User: How does an antibody grip exposed β-strands where polar side chains, which must shed water to be buried, lie among greasy ones? That is the problem posed by this site on a DUF3019 domain-containing protein from Thalassotalea.

Target sequence: MRFKLGVKRWLLIAGILSQPLVNAQEVVLNISPTICIVNKMGEPCTMTVNVNWQTPNAGNYCLYQDAEQLTCWQNTASIATRLNIHLQQNMMFSLRDQETILAQKQIRVNASAPRKFRRKLRAQWSVF

Starting Fv: VH: QVQLQQPGAELVKPGASVKLSCKASGYSFEYDATHWVKQRPGHGLEWIGEIVVSEDYINYNEKIQKKATLTADKSSSTAFMQLSSLTSEDSAVYYCARTSIYDPTMVWGAGTTVTVSS VL: DILLTQSPAILSVSPGERVSFSCRASQSVGSFLHWYQQRTNGSPRLLIKYGTTLESGIPSRFSGSGSGTDFTLSINSVESEDIANYYCQQILTTPLTFGSGTKLEIK

The predicted pose of the binder on its target:
């Protein structure tokens, strides 16, 4: 499931030509879900996310939440893991080589709908 | 109230397999992660892996000799761990535990004591 | 993988003394560290979540401090029912890992 975010589909299409290097040099960063739900705006939000990233070459990479370094991997070209994060507001997550930003993804914080309105949303999940 | 029910003990012979169960209640079993943790006397707690039914997701601790196969049955809200090719080193208490995406604190079962002896 | 180092392996104290348990992570886990108590023949019992937050129902003599790589669990006045093993756990990322534990004994 978490591997379906388009990276492999793109690479498979390009790779059918037997050319090992399309030279896309594509860095992919996927984080899901991208929305953290709180009862009231301003409350801290904790969420488990699936994190998948891929780089052309193995290296030492770190994931940042805005300016804060969350975790790092050494001598690695791809990762699929689950990560727990805290948010109080929309924040930018970036995969970096040292200080160089290679890819970014925003995660947003939304308030849940009022209880009466939530009952009418059916499977548009804002209640957990 | 989140509850995880595990059988108390399993006696097995070396070389055999055993399938441990973890029956969940009080939460949305299919959307939460079920974790398995091994505890040998004197060796502390060791995370074996996790399964998330709704995501068709299983993740194992790569540093552990692969002895475990994680499965789940959504209709009975039960997670399973099968341990194969048992040796005395597999004698331990095996816990299941639950986390959710909004609360990654574990709620633990009581554990199943597996004893491997001839 | 994130290694958690707990020290010391054994703490031996008298009732009423203050005691502290150390947990050091091999890389930052932010606040994603939990503390557990495990009595003989018991399941792990959550004491402190997210480094500093006392779990509901846990006596106020327990407290947690730290973030990043260095974490401390404290009991400000040890009671006899506190005889147990104490473990830290990082929950930042998989594989989830535990410290080796500290055994608390009463002299």
């Amino acid at each position: 499931m978490r591997f379906k975010l388009g990276v492999k589909r793109w690479l498979l299409i390009a790779g059918i030509l037997s050319q090992p290097l399309v030279n896309a040099q594509e860095v992919v960063l996927n984080i899901s879900p991208t929305i953290c739900i709180v009862n009231k705006m301003g409350e801290p939000c904790t969420m488990t996310v699936n994190v998948n990233w891929q780089t052309p070459n193995a290296g030492n990479y770190c994931l940042y939440q805005d300016a804060e370094q969350l975790t790092c991997w050494q001598n690695t070209a791809s990762i699929a893991t689950r990560l727990n994060i805290h948010l109080q507001q929309n924040m930018m997550f970036s995969l970096r080589d040292q200080e160089t930003i290679l890819a970014q993804k925003q995660i947003r914080v939304n308030a849940s709908a009022p209880r009466k309105f939530r009952r009418k949303l059916r499977a548009q999940w804002s209640v957990f | 109230q989140v509850q995880l029910q595990q059988p108390g003990a399993e006696l097995v012979k070396p070389g055999a397999s055993v399938k441990l169960s973890c029956k969940a209640s009080g939460y949305s079993f299919e959307y939460d992660a079920t974790h398995w943790v091994k505890q040998r006397p004197g060796h502390g707690l060791e995370w074996i892996g996790e399964i998330v039914v709704s995501e068709d997701y299983i993740n194992y601790n790569e540093k552990i000799q692969k002895k475990a196969t994680l499965t789940a049955d959504k209709s009975s809200s039960t997670a399973f761990m099968q341990l194969s090719s048992l040796t005395s080193e597999d004698s331990a208490v095996y816990y299941c535990a639950r986390t959710s995406i909004y609360d990654p604190t574990m709620v633990w079962g009581a554990g199943t004591t597996v004893t491997v002896s001839s | 993988d994130i290694l958690l180092t707990q020290s010391p392996a054994i703490l031996s104290v008298s009732p009423g003394e203050r005691v502290s348990f150390s947990c050091r992570a091999s890389q930052s886990v932010g606040s994603f560290l939990h503390w557990y108590q495990q009595r003989t023949n018991g399941s792990p019992r959550l004491l402190i979540k997210y480094g500093t937050t006392l779990e509901s129902g846990i006596p106020s003599r327990f407290s947690g401090s730290g973030s990043g790589t260095d974490f401390t669990l404290s009991i400000n006045s040890v009671e006899s029912e506190d005889i147990a093993n104490y473990y830290c756990q990082q929950i930042l990322t998989t594989p989830l890992t535990f410290g080796s534990g500290t055994k608390l004994e009463i002299k």

Reply: It has to balance hydrogen bonding with close packing. All structures and binding outcomes here are computed predictions, and none has been measured. H: and L: mark the antibody's heavy and light chains, and target residues have no prefix. Numbering runs sequentially along each chain.

At the start, CDR-L3 forms backbone hydrogen bonds with R82 and N84, and CDR-H3 does so with T48. H:E50 and H:E55 make salt bridges with R82, while CDR-L1 meets H86. Each trial is compared with the best design so far, called the reference.

User: In what direction, if any, would L:S31N move binding?

Reply: Upward, by prediction, so it enters the reference. Both serine and asparagine hydrogen-bond to H86 from CDR-L1. Elsewhere, H:I101 gains contact with P33 and M47, and L:T94 adds a hydrogen bond to the R82 backbone. The longer amide may reach H86 while letting other loops settle closer.

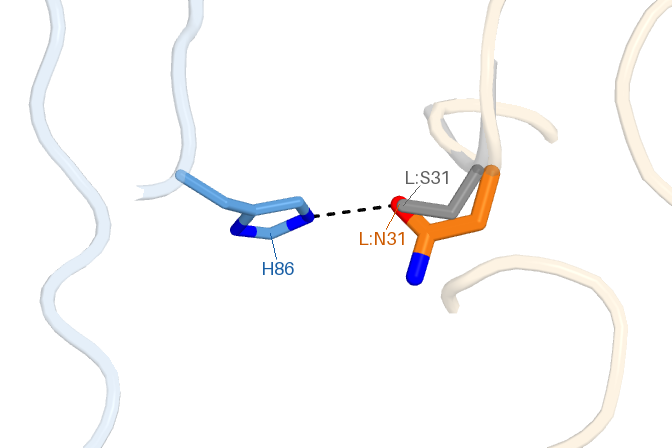
L:S31N beside H86, with the old side chain gray, the new one orange and target residues blue. Throughout, dashed lines are the polar contacts of just the one model drawn; the description keeps to bonds found in a majority of the models.

User: Good or bad for binding: H:P104T?

Reply: Very bad in the model, so proline stays. It rests against T46 and N84, whereas threonine retains only N84, and H:I101 loses P33 and M47. The proline ring probably both bridges the two strands and holds CDR-H3 in shape.

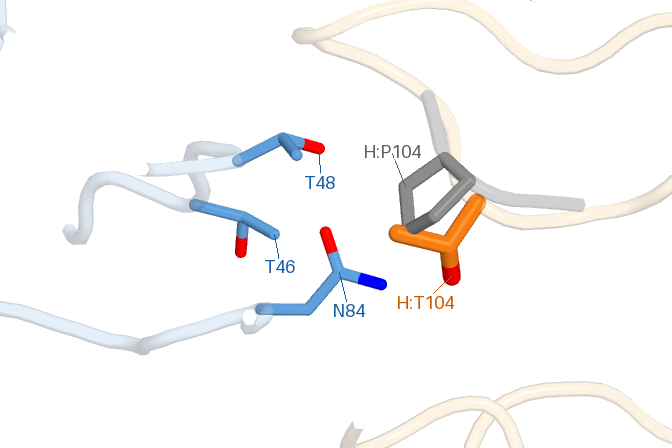
H:P104T with T46, T48 and N84.

User: Does L:N31V improve affinity?

Reply: No, predicted affinity drops sharply. Valine touches H86 but cannot hydrogen-bond to it. The binder repositions, and although L:Y50 gains a hydrogen bond to T46, H:I101 loses P33, M47 and a hydrogen bond to T48. H86 seems to need a polar partner here.

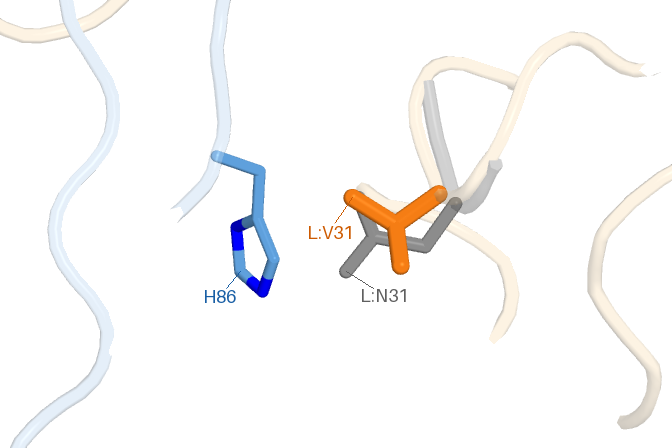
L:N31V with H86, the old binder overlaid on the new pose.

User: Should L:F32Y go into the affinity-maturation round?

Reply: No, it is expected to undermine binding severely. Tyrosine keeps phenylalanine's contacts with N84, I85 and H86 and adds a hydrogen bond to the H86 backbone. However, L:N31 loses its bond to H86, L:Y50 leaves that residue, and H:I101 gives up a bond to T48. Accommodating the hydroxyl apparently costs more than it earns.

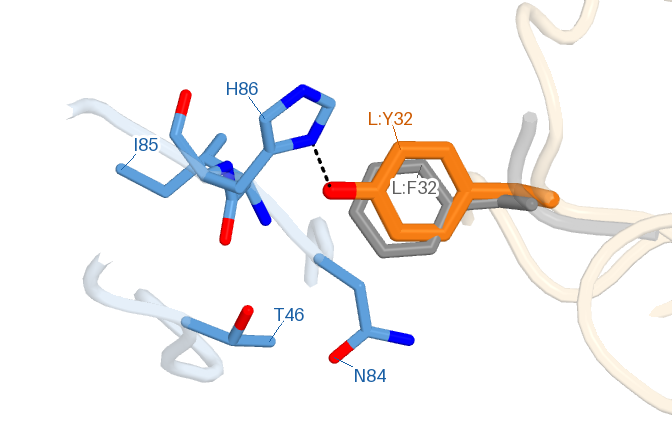
L:F32Y with T46, N84, I85 and H86.

User: Compared with the reference, does a version with H:Y57W and L:L92F bind better?

Reply: Yes, modelled binding improves, and both are carried forward. In CDR-H2, tyrosine touches only R82, while the broader tryptophan also covers A80 and T81. In CDR-L3, phenylalanine keeps leucine's L83 contact and backbone bond to N84, and extends to L70 and T71. This trial alone cannot apportion the credit.

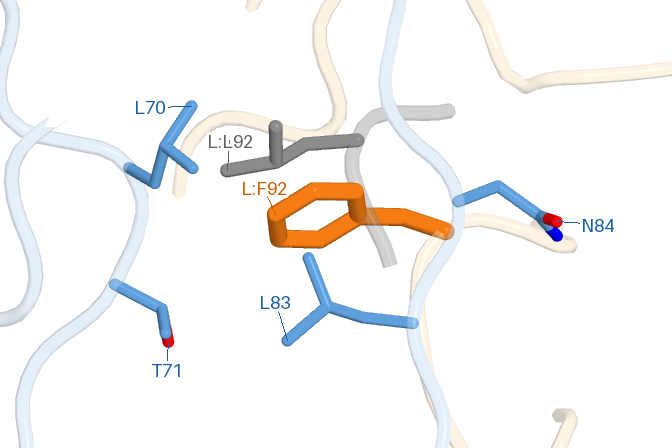
L:L92F, one of the two mutations, with L70, T71, L83 and N84.

User: Which way would the reversal L:F92L move binding?

Reply: Neither way; predicted binding stays about level, and the reference keeps phenylalanine. Leucine gives up L70 and T71 but holds L83 and N84, while L:N31 packs less against H86. The ring's extra reach seems dispensable, which points to H:Y57W as the main source of the preceding gain.

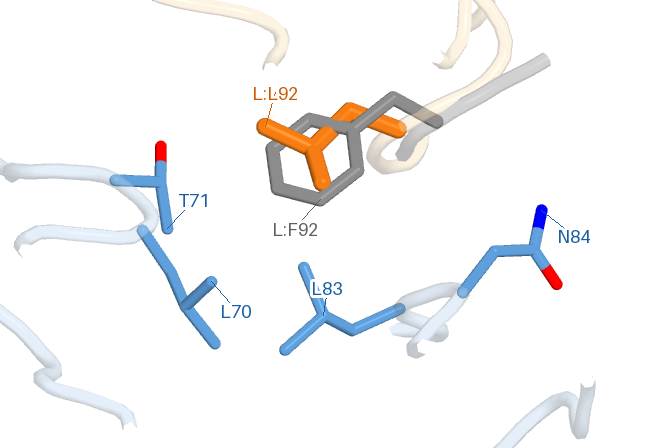
L:F92L with L70, T71, L83 and N84.

User: Is L:T93I good or bad for binding?

Reply: Good, the prediction says, and it joins the reference. Threonine hydrogen-bonds to T81 and the R82 backbone; isoleucine instead nestles against T71, T81 and L83. L:F92 loses T71, but H:W57 gains N50, and L:Q27 bonds to the L70 backbone. Covering leucine and threonine methyl groups plausibly pays better than hydrogen bonds that water could also supply.

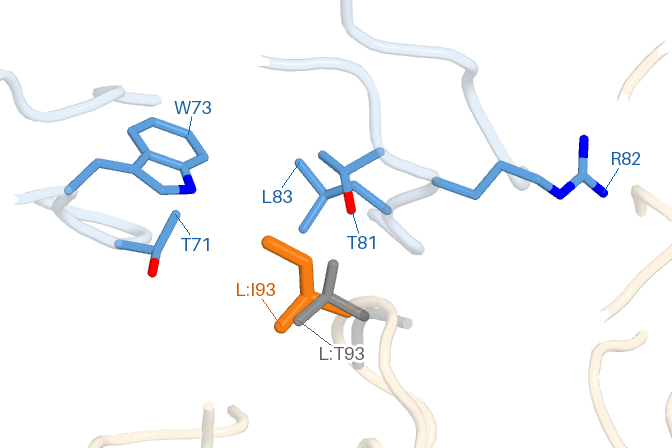
L:T93I with T71, W73, T81, R82 and L83.

User: Does H:I101S raise affinity?

Reply: No, computed affinity is about steady, and isoleucine stays. Serine loses the packing against P33, M47 and T48, the binder shifts, and H:Y102 leaves M47. The backbone hydrogen bonds to T48 survive, suggesting that this CDR-H3 position works mainly through its main chain.

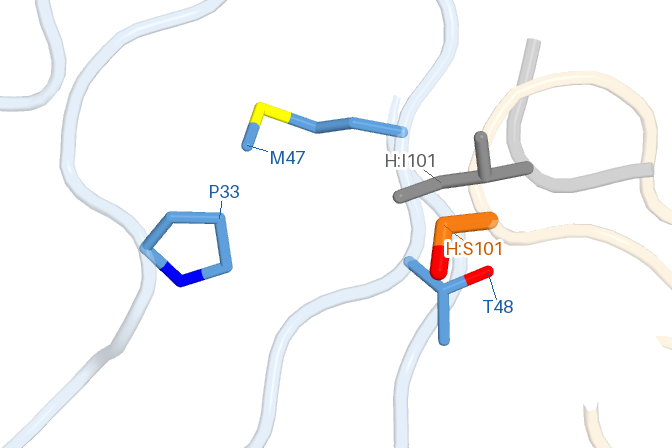
H:I101S with P33, M47 and T48.

User: Does L:T94L belong in the maturation round?

Reply: It is optional, with binding predicted to be essentially unaffected, and it is not adopted. Threonine hydrogen-bonds to both T81 and R82. Leucine keeps the main-chain pairing with R82 and leans against that residue, perhaps offsetting the lost bonds. The binder moves, and H:W57 loses N50.

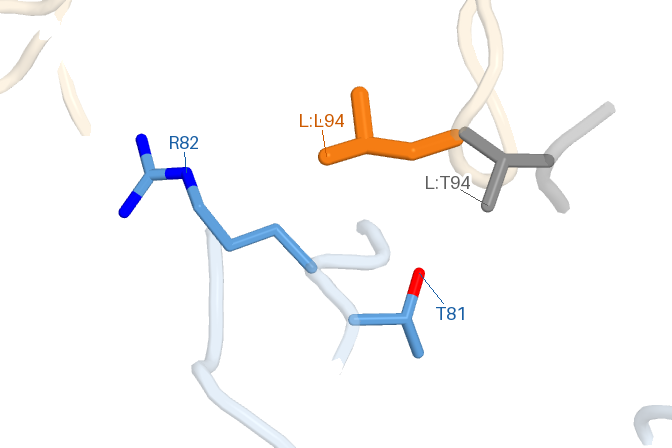
L:T94L with T81 and R82.

User: Does the H:I101M version bind better than the reference?

Reply: No, the two are on a par in the model, so the reference stands. Methionine keeps isoleucine's contact with P33 and its packing and backbone bonds at T48, but misses M47. That fits a position tolerant of different side chains.

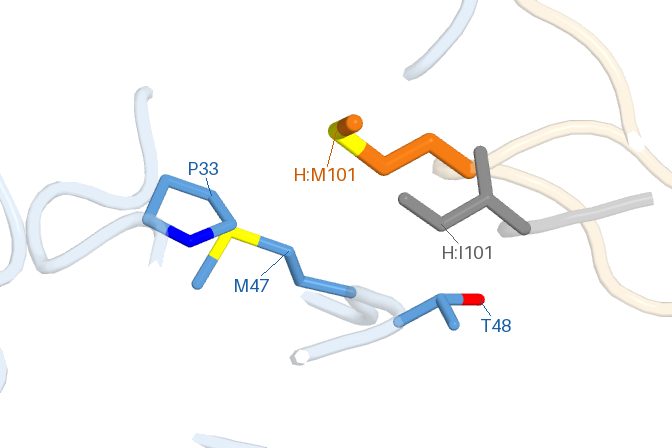
H:I101M with P33, M47 and T48.

User: In what direction would H:I101V with L:F92K move binding?

Reply: Downward, by prediction, so neither is kept. Valine retains the T48 backbone bonds but loses isoleucine's packing. Lysine preserves the contacts with L70, L83 and N84, while H:W57 loses N50 and L:Q27 its bond to the L70 backbone. A charge beside two leucines could be costly, but neither mutation is tested alone.

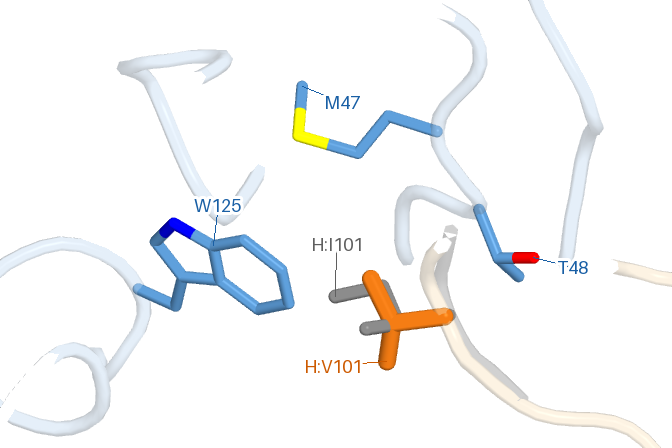
H:I101V with M47, T48 and W125, the old binder overlaid on the new pose.

User: Good or bad: L:T94N?

Reply: Neither, computationally, and threonine remains. Asparagine holds only the main-chain pairing with R82, dropping the bonds to T81, and H:W57 loses N50. Since leucine behaves similarly, the shared backbone bond probably matters more than the side chain.

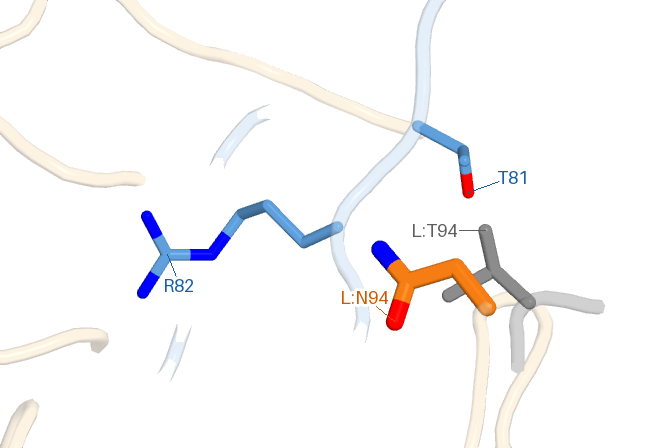
L:T94N with T81 and R82.

User: Would H:Y102N improve affinity?

Reply: No, expected affinity holds roughly steady, so tyrosine stays. Its ring lies against M47, whereas asparagine hydrogen-bonds to the T46 backbone. This part of CDR-H3 seems able to trade a nonpolar contact for a polar one evenly.

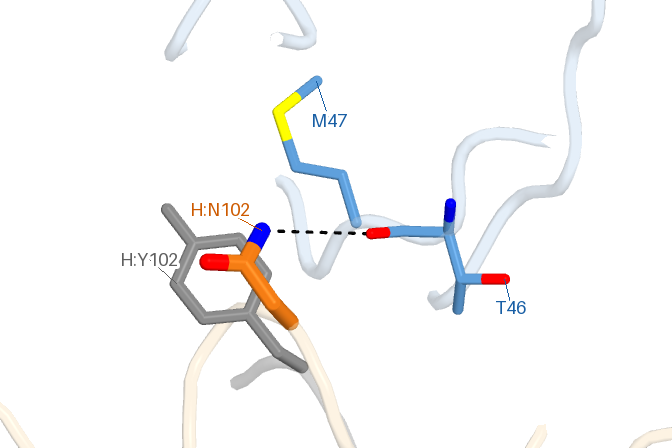
H:Y102N with T46 and M47.

User: Should H:D56Y go into the maturation round?

Reply: Optional; modelled binding is much the same, and the reference is unchanged. Neither aspartate nor tyrosine engages the target consistently from this CDR-H2 position, though neighbouring H:W57 loses N50. An added ring presumably offers little without a surface to cover.

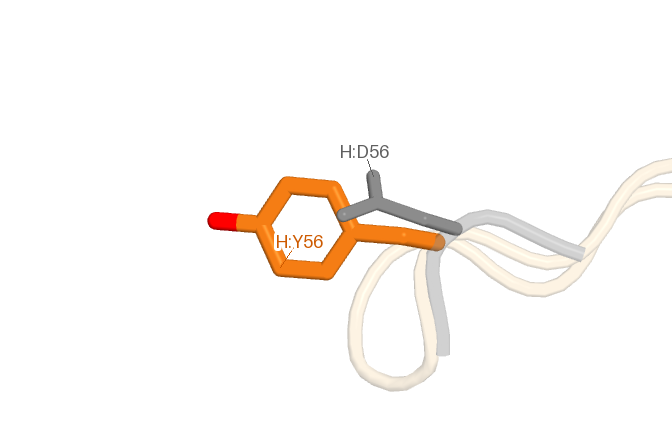
H:D56Y, with no target residue near enough to be drawn.

User: Does combining H:I101Y and L:Q27L improve on the reference?

Reply: No, predicted binding declines, and both are dropped. Tyrosine keeps P33 and the main-chain pairing with T48, but loses M47 and another T48 bond. In CDR-L1, leucine cannot make glutamine's hydrogen bonds to T71 and the L70 backbone, and L:I93 also loses T71. Either mutation, or both, could be responsible.

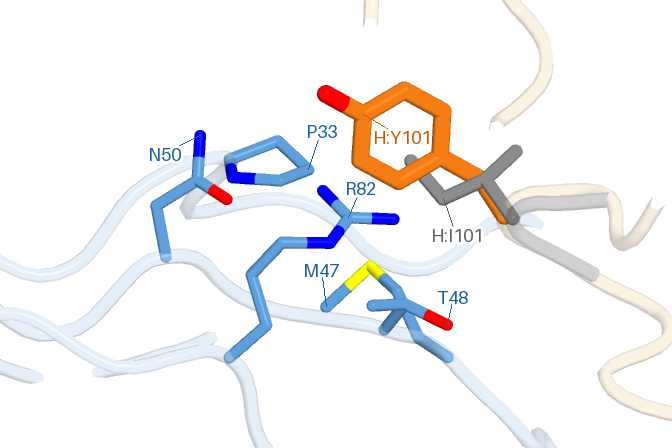
H:I101Y with P33, M47, T48, N50 and R82.

User: Which way would L:F32V move binding?

Reply: Down, in the model, so phenylalanine is retained. Its ring spans T46, N84, I85 and H86, while valine only grazes N84 and H86. The binder resettles, and L:N31 packs less against H86. Taken with the tyrosine result, this suggests a space closely fitted to a plain phenyl ring.

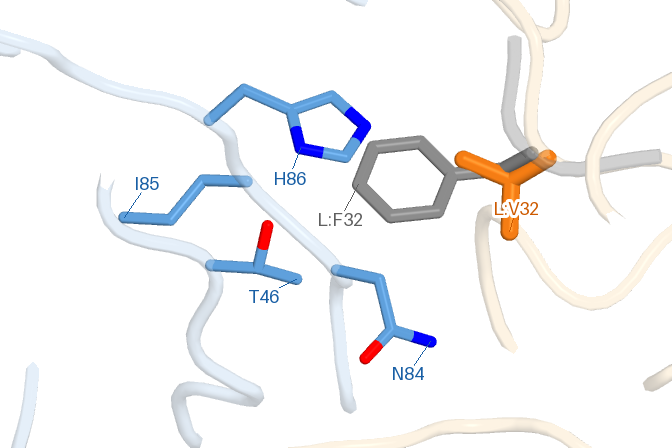
L:F32V with T46, N84, I85 and H86.

User: Good or bad for binding: L:F92I?

Reply: Bad, by prediction, and it is set aside. Isoleucine keeps the backbone bond to N84 but reaches neither L70 nor L83. The binder's placement changes, H:W57 loses N50, and L:Q27 loses its bond to the L70 backbone. Leucine reaches L83 and is tolerated, so branching next to the backbone may be the problem.

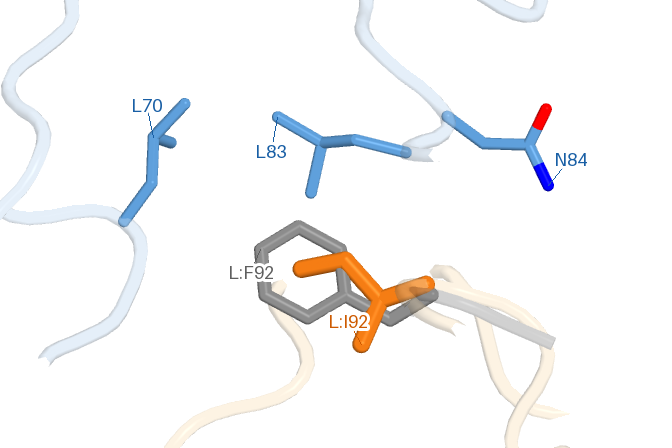
L:F92I with L70, L83 and N84.

User: Which design is best overall?

Reply: The one carrying L:S31N, H:Y57W, L:L92F and L:T93I. It is predicted to bind far better than the starting Fv, with a confidently modelled interface.

Final Fv: VH: QVQLQQPGAELVKPGASVKLSCKASGYSFEYDATHWVKQRPGHGLEWIGEIVVSEDWINYNEKIQKKATLTADKSSSTAFMQLSSLTSEDSAVYYCARTSIYDPTMVWGAGTTVTVSS VL: DILLTQSPAILSVSPGERVSFSCRASQSVGNFLHWYQQRTNGSPRLLIKYGTTLESGIPSRFSGSGSGTDFTLSINSVESEDIANYYCQQIFITPLTFGSGTKLEIK

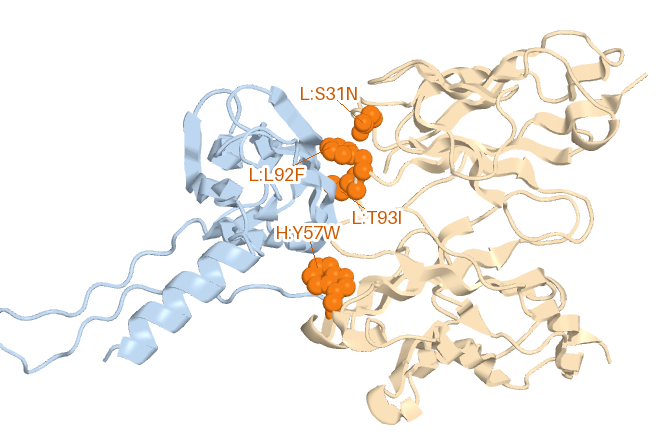
The whole final complex, with the target pale blue, the binder pale orange and side chains that differ from the start as orange spheres.

User: What does this target want from a binder?

Reply: The predictions favor backbone pairing with its strands, from H:I101 to T48, L:F92 to N84 and L:T94 to R82, surrounded by well-fitted side chains. Near H86, they favor a hydrogen-bonding amide at L:31 and phenylalanine at L:32. They also favor proline at H:104 across T46 and N84, tryptophan at H:57 over A80 to R82, and nonpolar cover for L83 from isoleucine at L:93 and phenylalanine or leucine at L:92. The H:E50 salt bridge to R82 persists, though no trial tests it.

H:56, H:101, H:102 and L:94 tolerate the single mutations tried, without gain. The changes to avoid are valine at L:31, tyrosine or valine at L:32, threonine at H:104 and isoleucine at L:92, along with the pairs H:I101V with L:F92K and H:I101Y with L:Q27L.